Notebook: a 75-residue minibinder against a CBS domain-containing protein

The target is a CBS domain-containing protein from Bacilli; the sequence used may be one domain of it.

Target sequence: MELTKRQETIIDIVKSHGPITGERIAEMLSLTRATLRPDLSILTMAGFVEARPRVGYFYSGKKNADLFGDVLSRMRISDYQSVPIAVQETISVYDATVTMFMEDVGSLIVLKERYLQGVVSRKDLLKVAIGGGNIHEIPVNLAMTRLPNVVTVSSEASLYDAAVLMMRHQVDSLPVIPTKSAAGTNVEVVGRVSKTTITRAFVELGQYREV

Starting binder sequence: MAEDFTPEEMEELDRSFWRWMEAFIDLSNLLARTDGDFTPEEMEEYERLLRRYRREAAEFYRLLREARRAARRRR

The two are predicted to dock like this:
Amino acid sequence: MELTKRQETIIDIVKSHGPITGERIAEMLSLTRATLRPDLSILTMAGFVEARPRVGYFYSGKKNADLFGDVLSRMRISDYQSVPIAVQETISVYDATVTMFMEDVGSLIVLKERYLQGVVSRKDLLKVAIGGGNIHEIPVNLAMTRLPNVVTVSSEASLYDAAVLMMRHQVDSLPVIPTKSAAGTNVEVVGRVSKTTITRAFVELGQYREV
Amino acid sequence: MAEDFTPEEMEELDRSFWRWMEAFIDLSNLLARTDGDFTPEEMEEYERLLRRYRREAAEFYRLLREARRAARRRR
């Protein structure tokens, strides 16, 4: 298992200054507590440090080969993303449902020309279908989650970042956008990452790293 | 060298992996909100979540080994 430079620095701090709180570690590194949360969680679950009530972090020195958070943090979305599966905002709910079924995906990216407008899920389409309207005539943009409520991820982020967003926002996939984003401008989608993308990437990397 | 898993094998691995990921994120959230200063109740929750994390990890690797073994037999 390979640690980041920051994670190694945190371990050294805990070795030298433990027991120490996460807030004190953040102060020493001139970072925020929020910035360090993922690192402290990974190091604790990996067994490098232990958290104790009312005391803080101790150096443990134990290791845990099951730490996938560290593995996923090293995997770039740009290396694992798939082509976006997208439809235009004006197609019918019926046609979107057919596309979702034929492409075997749980959600579709909804575009106006090449620009992101929303995301529609299998659940969204089902709700409209049950509602009794003519799904051949209802455009998908009436069923979708619209900007600015769409959760996206940068192509330069990690698969771990994508996993956290998927769990936090209860979504199974994310549109991938370029890192640069200007407020009030149209955003092109450059890819898609899903829960299955992450699982498959982890399985493939485990073959190379466990040797 | 890529593994050729059936759709059923991949679905099972996917569900198991995401149960493991959920356990990981629950632990991470607890650690983030406690700042290393656990109450006794929080320490008990931490130990429970850690056991769940380890159990889900073991189940995932068990399923992965079974899927890899089955894939080799299909060659």

Every structure and every binding outcome below was computed; none was measured at the bench.

1. Design 1 carried p.Ser28Gln/p.Tyr61Phe into the starting binder. By the model, it was more likely to bind, and it became the best design so far. Residue 61, on the binder's second helix, had made only marginal contact with target Phe202 as Tyr; as Phe it lay firmly against that ring. Residue 28, on the first helix, had no steady partner as Ser, while Gln reached target Met45. The pose also shifted, and binder Asp14 gained contact with target Thr199. A plausible reason is the better match of a nonpolar ring to Phe202, though the two edits were not separated.

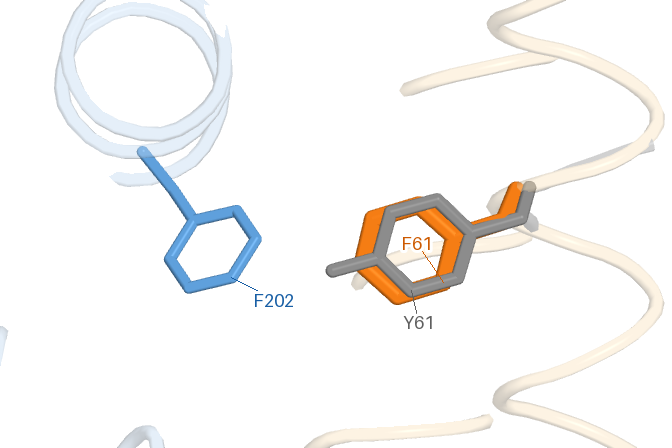
Close-up of p.Tyr61Phe near target Phe202, with the old side chain in gray, the new one in orange and the target residue in blue; the old binder is laid onto the new pose. Dashes in these pictures mark polar contacts in a single prediction; some don't hold up in repeat predictions, and the text doesn't count them.

2. Design 2 added p.Tyr46Thr/p.Leu50Gln to the best design so far. Its predicted affinity was essentially unchanged, so the edits were not carried forward. Both positions are on the second helix, at the edge of the interface. Tyr46 had rested on target Thr44, and Thr46 found no steady partner; Leu50 had brushed Thr44, and Gln50 only brushed target Ser41. Elsewhere, binder Phe24 lost target Gly69 and binder Phe61 lost Phe202. The contacts alone would suggest a loss, and they do not explain the tie.

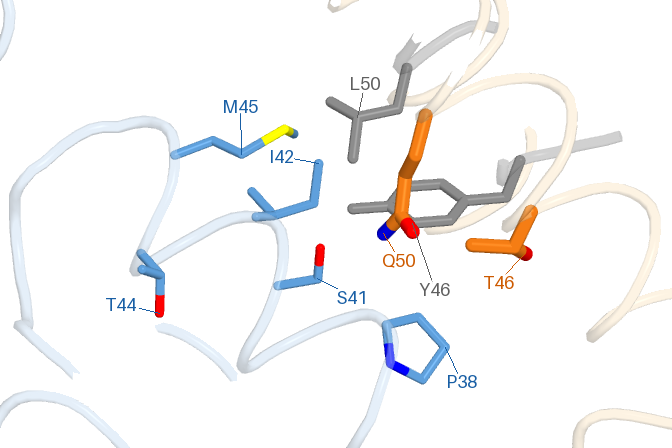
Close-up of p.Tyr46Thr and p.Leu50Gln beside target Pro38, Ser41, Ile42, Thr44 and Met45.

3. Design 3 tested p.Met21Ala/p.Phe61Met. The model rated it less likely to bind than the best design so far, which stayed in place. On the first helix, Met21 had touched target Phe68 and Ala163; the shorter Ala21 kept only Phe68. On the second helix, Met61 kept just a slight contact with Phe202, where Phe61 had packed well. The hydrogen bond from binder Asp14 to target Thr196 also disappeared. Lost side-chain bulk at 21 and a lost ring at 61 may both have mattered.

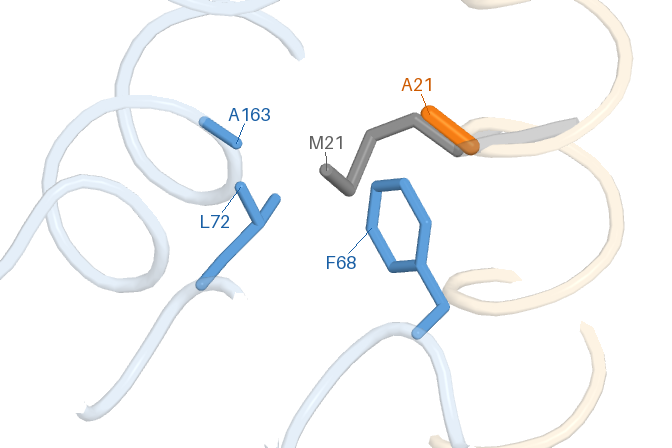
Close-up of p.Met21Ala beside target Phe68, Leu72 and Ala163.

4. Design 4 combined p.Phe17Leu/p.Arg68Thr. Predicted affinity was far lower, and the best design so far was kept. Phe17, on the first helix, had contacted target Phe68, Ile198, Thr199 and Phe202; Leu17 lost Ile198. Arg68, on the second helix, had hydrogen-bonded to the backbone of target Val203, packed against Gln207 and formed a salt bridge with Glu210. Thr68 retained only a faint contact with Gln207. The pose moved and Phe61 lost Phe202. Thr carries no charge to pair with Glu210, which probably contributed, but the share owed to each edit is unknown.

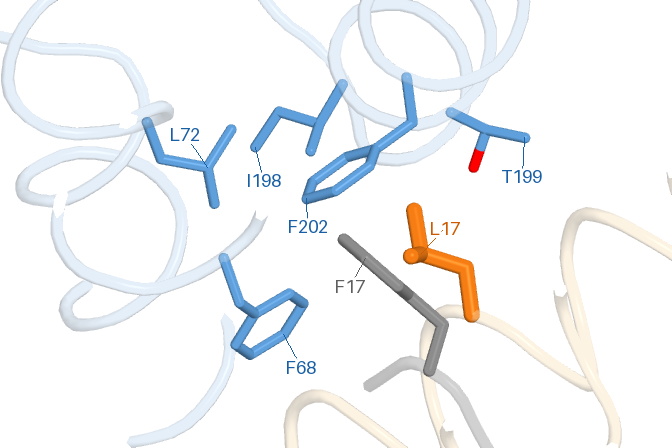
Close-up of p.Phe17Leu beside target Phe68, Leu72, Ile198, Thr199 and Phe202.

5. Design 5 held p.Glu3Asp/p.Ile25Val. By the model, it was about as likely to bind as the best design so far, which remained the reference. In the binder's leading loop, Glu3 had hydrogen-bonded to target Gln207, and the shorter Asp3 made no steady contact. On the first helix, Ile25 had packed against target Val164 and Met167; Val25 only skimmed Met167. Other losses involved Trp18, Met21 and Phe24, while Trp20 gained target Leu67 and Tyr53 gained a hydrogen bond to the backbone of target Asn64. These gains may have offset the losses.

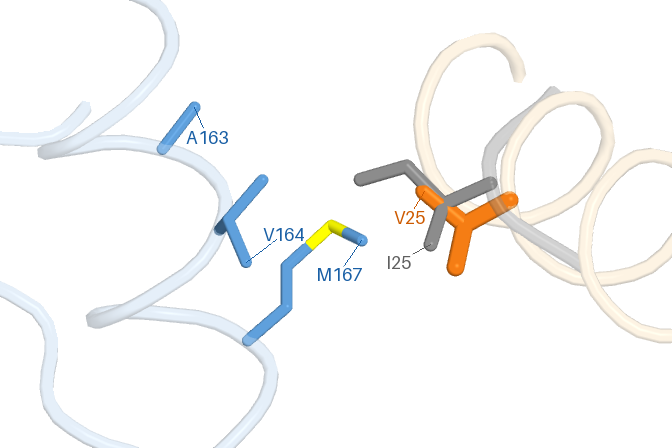
Close-up of p.Ile25Val beside target Ala163, Val164 and Met167.

6. Design 6 introduced p.Met21Arg/p.Leu27Ile. It was much less likely to bind, by the model, and was set aside in favor of the best design so far. Met21 had sat against target Phe68 and Ala163, and Leu27, further along the same helix, against target Met45. The model no longer placed this variant reliably on the target, so its new contacts cannot be read. A positive charge among those nonpolar neighbors is a likely problem, though the Leu27 edit was present too.

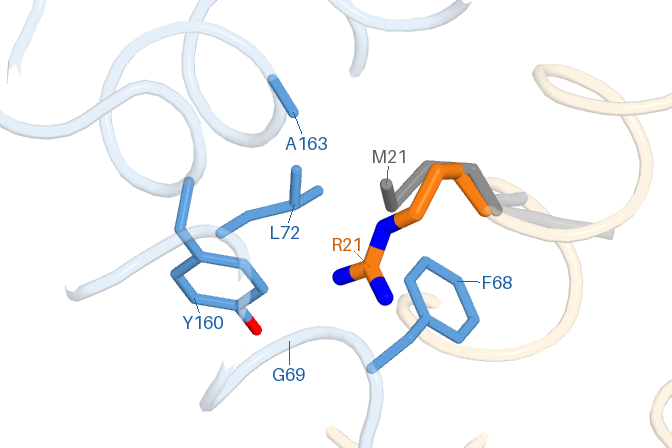
Close-up of p.Met21Arg beside target Phe68, Gly69, Leu72, Tyr160 and Ala163, with the variant laid onto the earlier design's pose.

7. Design 7 paired p.Gly36Asp/p.Phe60Ile. Predicted affinity was lower than for the best design so far, and neither edit was retained. Gly36, in the loop between the helices, had lightly touched target Ala34, Arg37 and Pro38; Asp36 lightly touched Arg54 and Val55 instead. On the second helix, Phe60 had packed against target Phe202, but Ile60 scarcely met it. The pose shifted, and Asp14 lost its hydrogen bond to Thr196. Losing an aromatic ring beside Phe202 may be part of the reason.

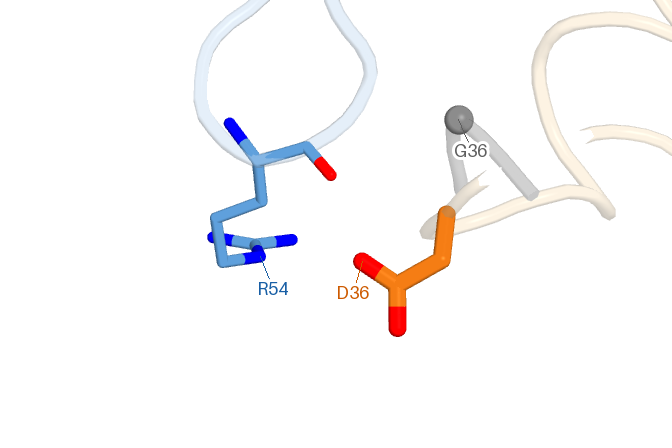
Close-up of p.Gly36Asp near target Arg54, with the old binder laid onto the new pose.

8. Design 8 brought in p.Met1Ser/p.Met43Gln. The model considered it more likely to bind, and it replaced the best design so far. Both sites were peripheral: Met1 had lightly touched target Gln207 and Ser1 lightly touched Glu204, while Met43, on the second helix, exchanged a slight contact with target Arg37 for no steady one. In the shifted pose, binder Ala2 settled against Glu204, but Phe24 lost Gly69. These small changes do not clearly explain the improvement.

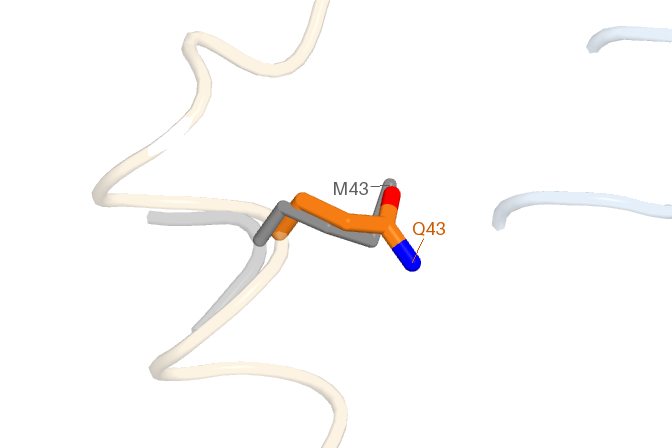
Close-up of p.Met43Gln, with the old binder laid onto the new pose and no target residue near enough to be drawn.

9. Design 9 tried p.Met10Asp/p.Tyr46Phe. It had lower predicted affinity, so the best design so far was unchanged. On the first helix, Met10 had packed against target Thr199 and Arg200; Asp10 formed a salt bridge with Arg200 but gave up Thr199. Phe46 gained target Ser41. The pose shifted, adding contacts with target Ile42 and Arg37 while Ala2 lost Glu204 and Phe5 lost Val203. The new charge pair apparently did not compensate for the other changes.

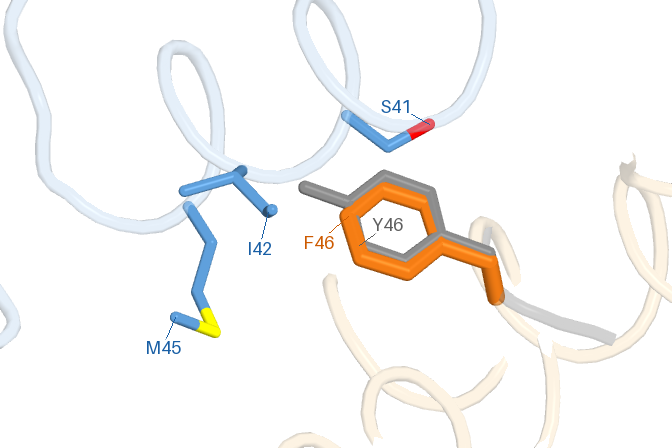
Close-up of p.Tyr46Phe beside target Ser41, Ile42 and Met45, with the old binder laid onto the new pose.

10. Design 10 contained p.Met21Tyr/p.Asp35Asn. Its predicted likelihood of binding matched that of the best design so far, which was kept. Tyr21 preserved the contacts of Met21 with target Phe68 and Ala163 and added Met167. In the loop, Asp35 had no steady partner, and Asn35 only touched target Thr4 in passing. Tyr53 gained Met45, while Phe24 lost Tyr160 and Ile25 lost Met167. A large, uncharged side chain at 21 seemed to be accommodated, with gains and losses roughly balanced.

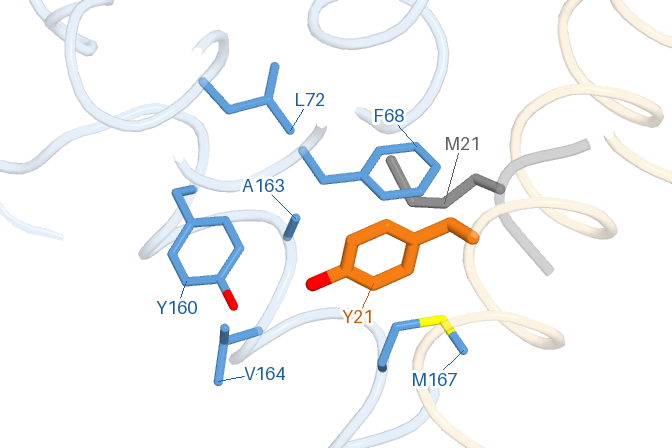
Close-up of p.Met21Tyr beside target Phe68, Leu72, Tyr160, Ala163, Val164 and Met167.

11. Design 11 joined p.Phe17Ile/p.Phe38Ile. By the model, it was less likely to bind, and the best design so far stood. Ile17 kept target Phe68, Ile198 and Phe202 but lost Thr199. Residue 38, in the loop, had no steady partner before or after. With the pose shifted, Met21 gained Met167 and Ile198, and Phe24 gained Gly69, yet Ala2 lost Glu204 and Met10 lost both Thr199 and Arg200. Replacing the ring at 17 with a smaller aliphatic group may have weakened the packing.

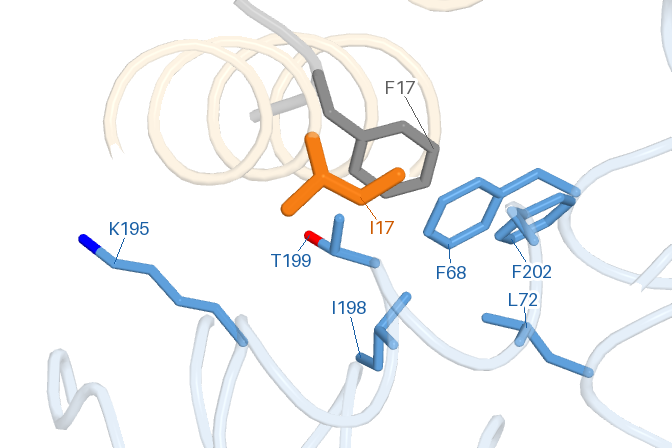
Close-up of p.Phe17Ile beside target Phe68, Leu72, Lys195, Ile198, Thr199 and Phe202.

12. Design 12 placed p.Met10Tyr/p.Leu31Val on the first helix. Predicted affinity fell, and the best design so far was retained. Tyr10 kept target Arg200 but not Thr199. Residue 31 had no steady target contact in either form. The pose shifted: Ile25 gained Ala163 and Val164, whereas Ala2 lost Glu204, Asp14 lost its packing on Thr196, and Leu64 lost Val203. The bulkier ring at 10 may have fitted less well, but the contacts do not settle the cause.

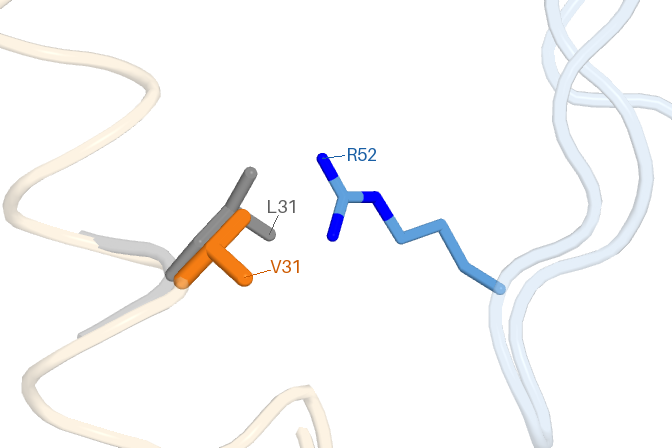
Close-up of p.Leu31Val near target Arg52, with the old binder laid onto the new pose.

13. Design 13 included p.Glu22Met/p.Gly36Ile. The model gave it a lower likelihood of binding, leaving the best design so far in place. On the first helix, both Glu22 and Met22 packed against target Met167. In the loop, Gly36 had no steady partner, and Ile36 made only slight contact with target Arg33 and Arg37. Nothing in these contacts explains the decline.

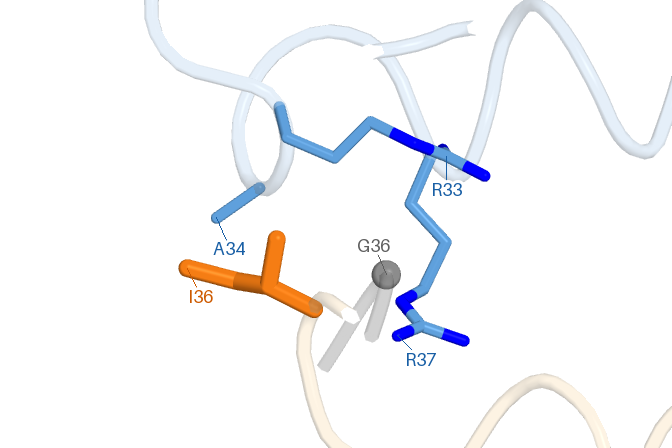
Close-up of p.Gly36Ile near target Arg33, Ala34 and Arg37, with the old binder laid onto the new pose.

14. Design 14 had p.Ser1Lys/p.Phe24Leu. Its predicted affinity was lower, and the best design so far did not change. Phe24, on the first helix, had contacted target Ala65, Phe68 and Tyr160; Leu24 held only Phe68. In the leading loop, Lys1 lost the slight contact Ser1 had made with Glu204. Loss of an aromatic side chain beside Phe68 and Tyr160 is a reasonable partial explanation.

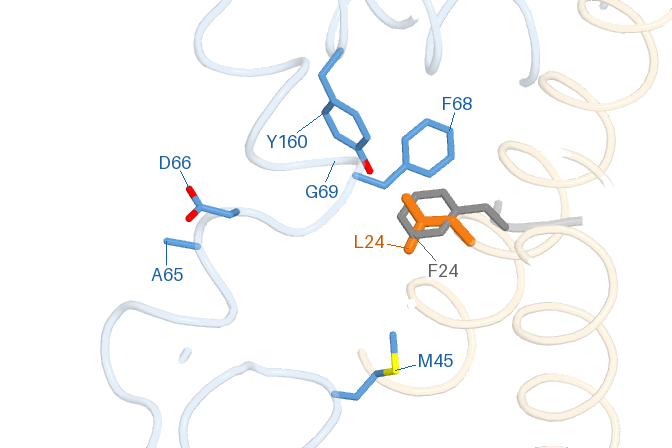
Close-up of p.Phe24Leu beside target Met45, Ala65, Asp66, Phe68, Gly69 and Tyr160.

15. Design 15 used p.Trp20Arg/p.Phe24Tyr, both on the first helix. It was more likely to bind, by the model, and became the best design so far. Trp20 had covered target Phe68 and Phe202; Arg20 kept Phe68 alone. Tyr24 retained Phe68 and Tyr160, exchanging Ala65 for Gly69. Nearby, Phe17 and Met21 both gained target Leu72, and Ile25 gained Val164. Tyr24 kept an aromatic ring in place, which may have helped, but the separate effect of Arg20 is unresolved.

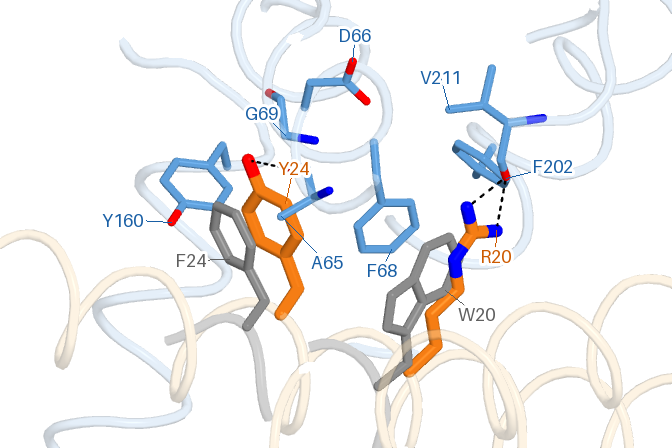
Close-up of p.Trp20Arg and p.Phe24Tyr beside target Ala65, Asp66, Phe68, Gly69, Tyr160, Phe202 and Val211.

16. Design 16 took p.Tyr53Trp/p.Phe61Tyr on the second helix. Predicted affinity was level with that of the best design so far, which was kept. Tyr53 had rested on target Phe68; Trp53 added Asn64 and Ala65. Phe61 had by now packed against target Glu210, and Tyr61 added Val211, including a hydrogen bond to its backbone. Phe17, however, lost Leu72. The extra contacts brought no predicted gain, perhaps because that loss offset them.

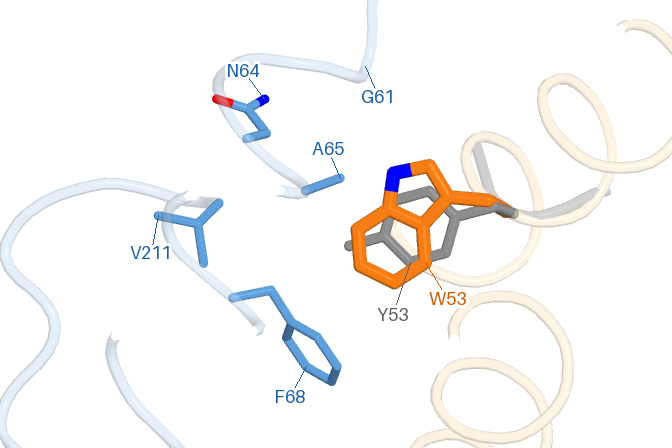
Close-up of p.Tyr53Trp beside target Gly61, Asn64, Ala65, Phe68 and Val211, with the old binder laid onto the new pose.

17. Design 17 changed p.Arg20Trp/p.Gln28Ser. It was less likely to bind, by the model, and the best design so far held. Trp20 recovered target Phe202 alongside Phe68, but Phe17 and Met21 both lost Leu72. Residue 28 went from a slight contact with target Tyr160 as Gln to an equally slight one with Met45 as Ser. The wider reach of Trp20 evidently did not secure a better prediction; which edit cost more is unknown.

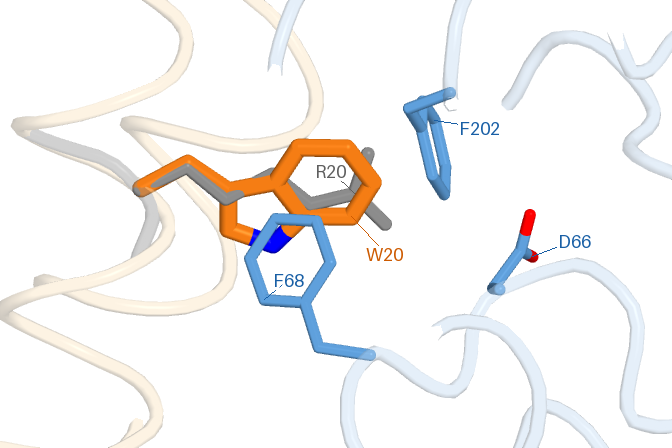
Close-up of p.Arg20Trp beside target Asp66, Phe68 and Phe202, with the old binder laid onto the new pose.

Design 15 was therefore the overall best, and the model rated it far more likely to bind than the starting binder.

Final binder sequence: SAEDFTPEEMEELDRSFWRRMEAYIDLQNLLARTDGDFTPEEQEEYERLLRRYRREAAEFFRLLREARRAARRRR

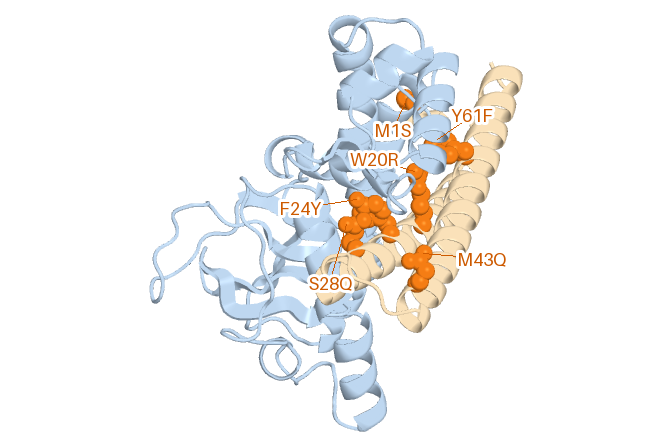
The whole final complex, with the target in pale blue, the binder in pale orange and the side chains that differ from the start as orange spheres.

What the predictions favor is a largely nonpolar first helix set against the target's helices, with polar contacts around it. Every design combined two edits, so these lessons concern positions and pairings, not proven single effects. At binder position 17, Phe is favored against target Phe68, Leu72, Ile198, Thr199 and Phe202; designs with Leu or Ile there fared worse. Position 21 favors a sizeable uncharged side chain near Phe68 and Ala163: Met served well and Tyr was tolerated, while designs with Ala and especially Arg declined. Position 24 favors an aromatic residue beside Phe68 and Tyr160, with Tyr in the best design and Leu in a weaker one.

Position 20 appears to accept Arg beside Phe68, and restoring Trp accompanied a decline. At position 10, Met is the safer choice near Arg200, since designs with Asp or Tyr did worse. On the second helix, Phe60 suits target Phe202; position 61 favors an aromatic residue, Phe or Tyr, over Met. Arg68 is worth keeping for its hydrogen bond to the backbone of Val203, as the design that lost it fell sharply, though Phe17 was changed as well. Asp14 and Trp18 were never edited, but their hydrogen bonds to target Thr196, Thr199 and Lys195 make them sensible to preserve.

The predictions advise against placing a charge at position 21, trimming the aromatic residues at 17, 24 and 60, or judging an edit by added contacts alone.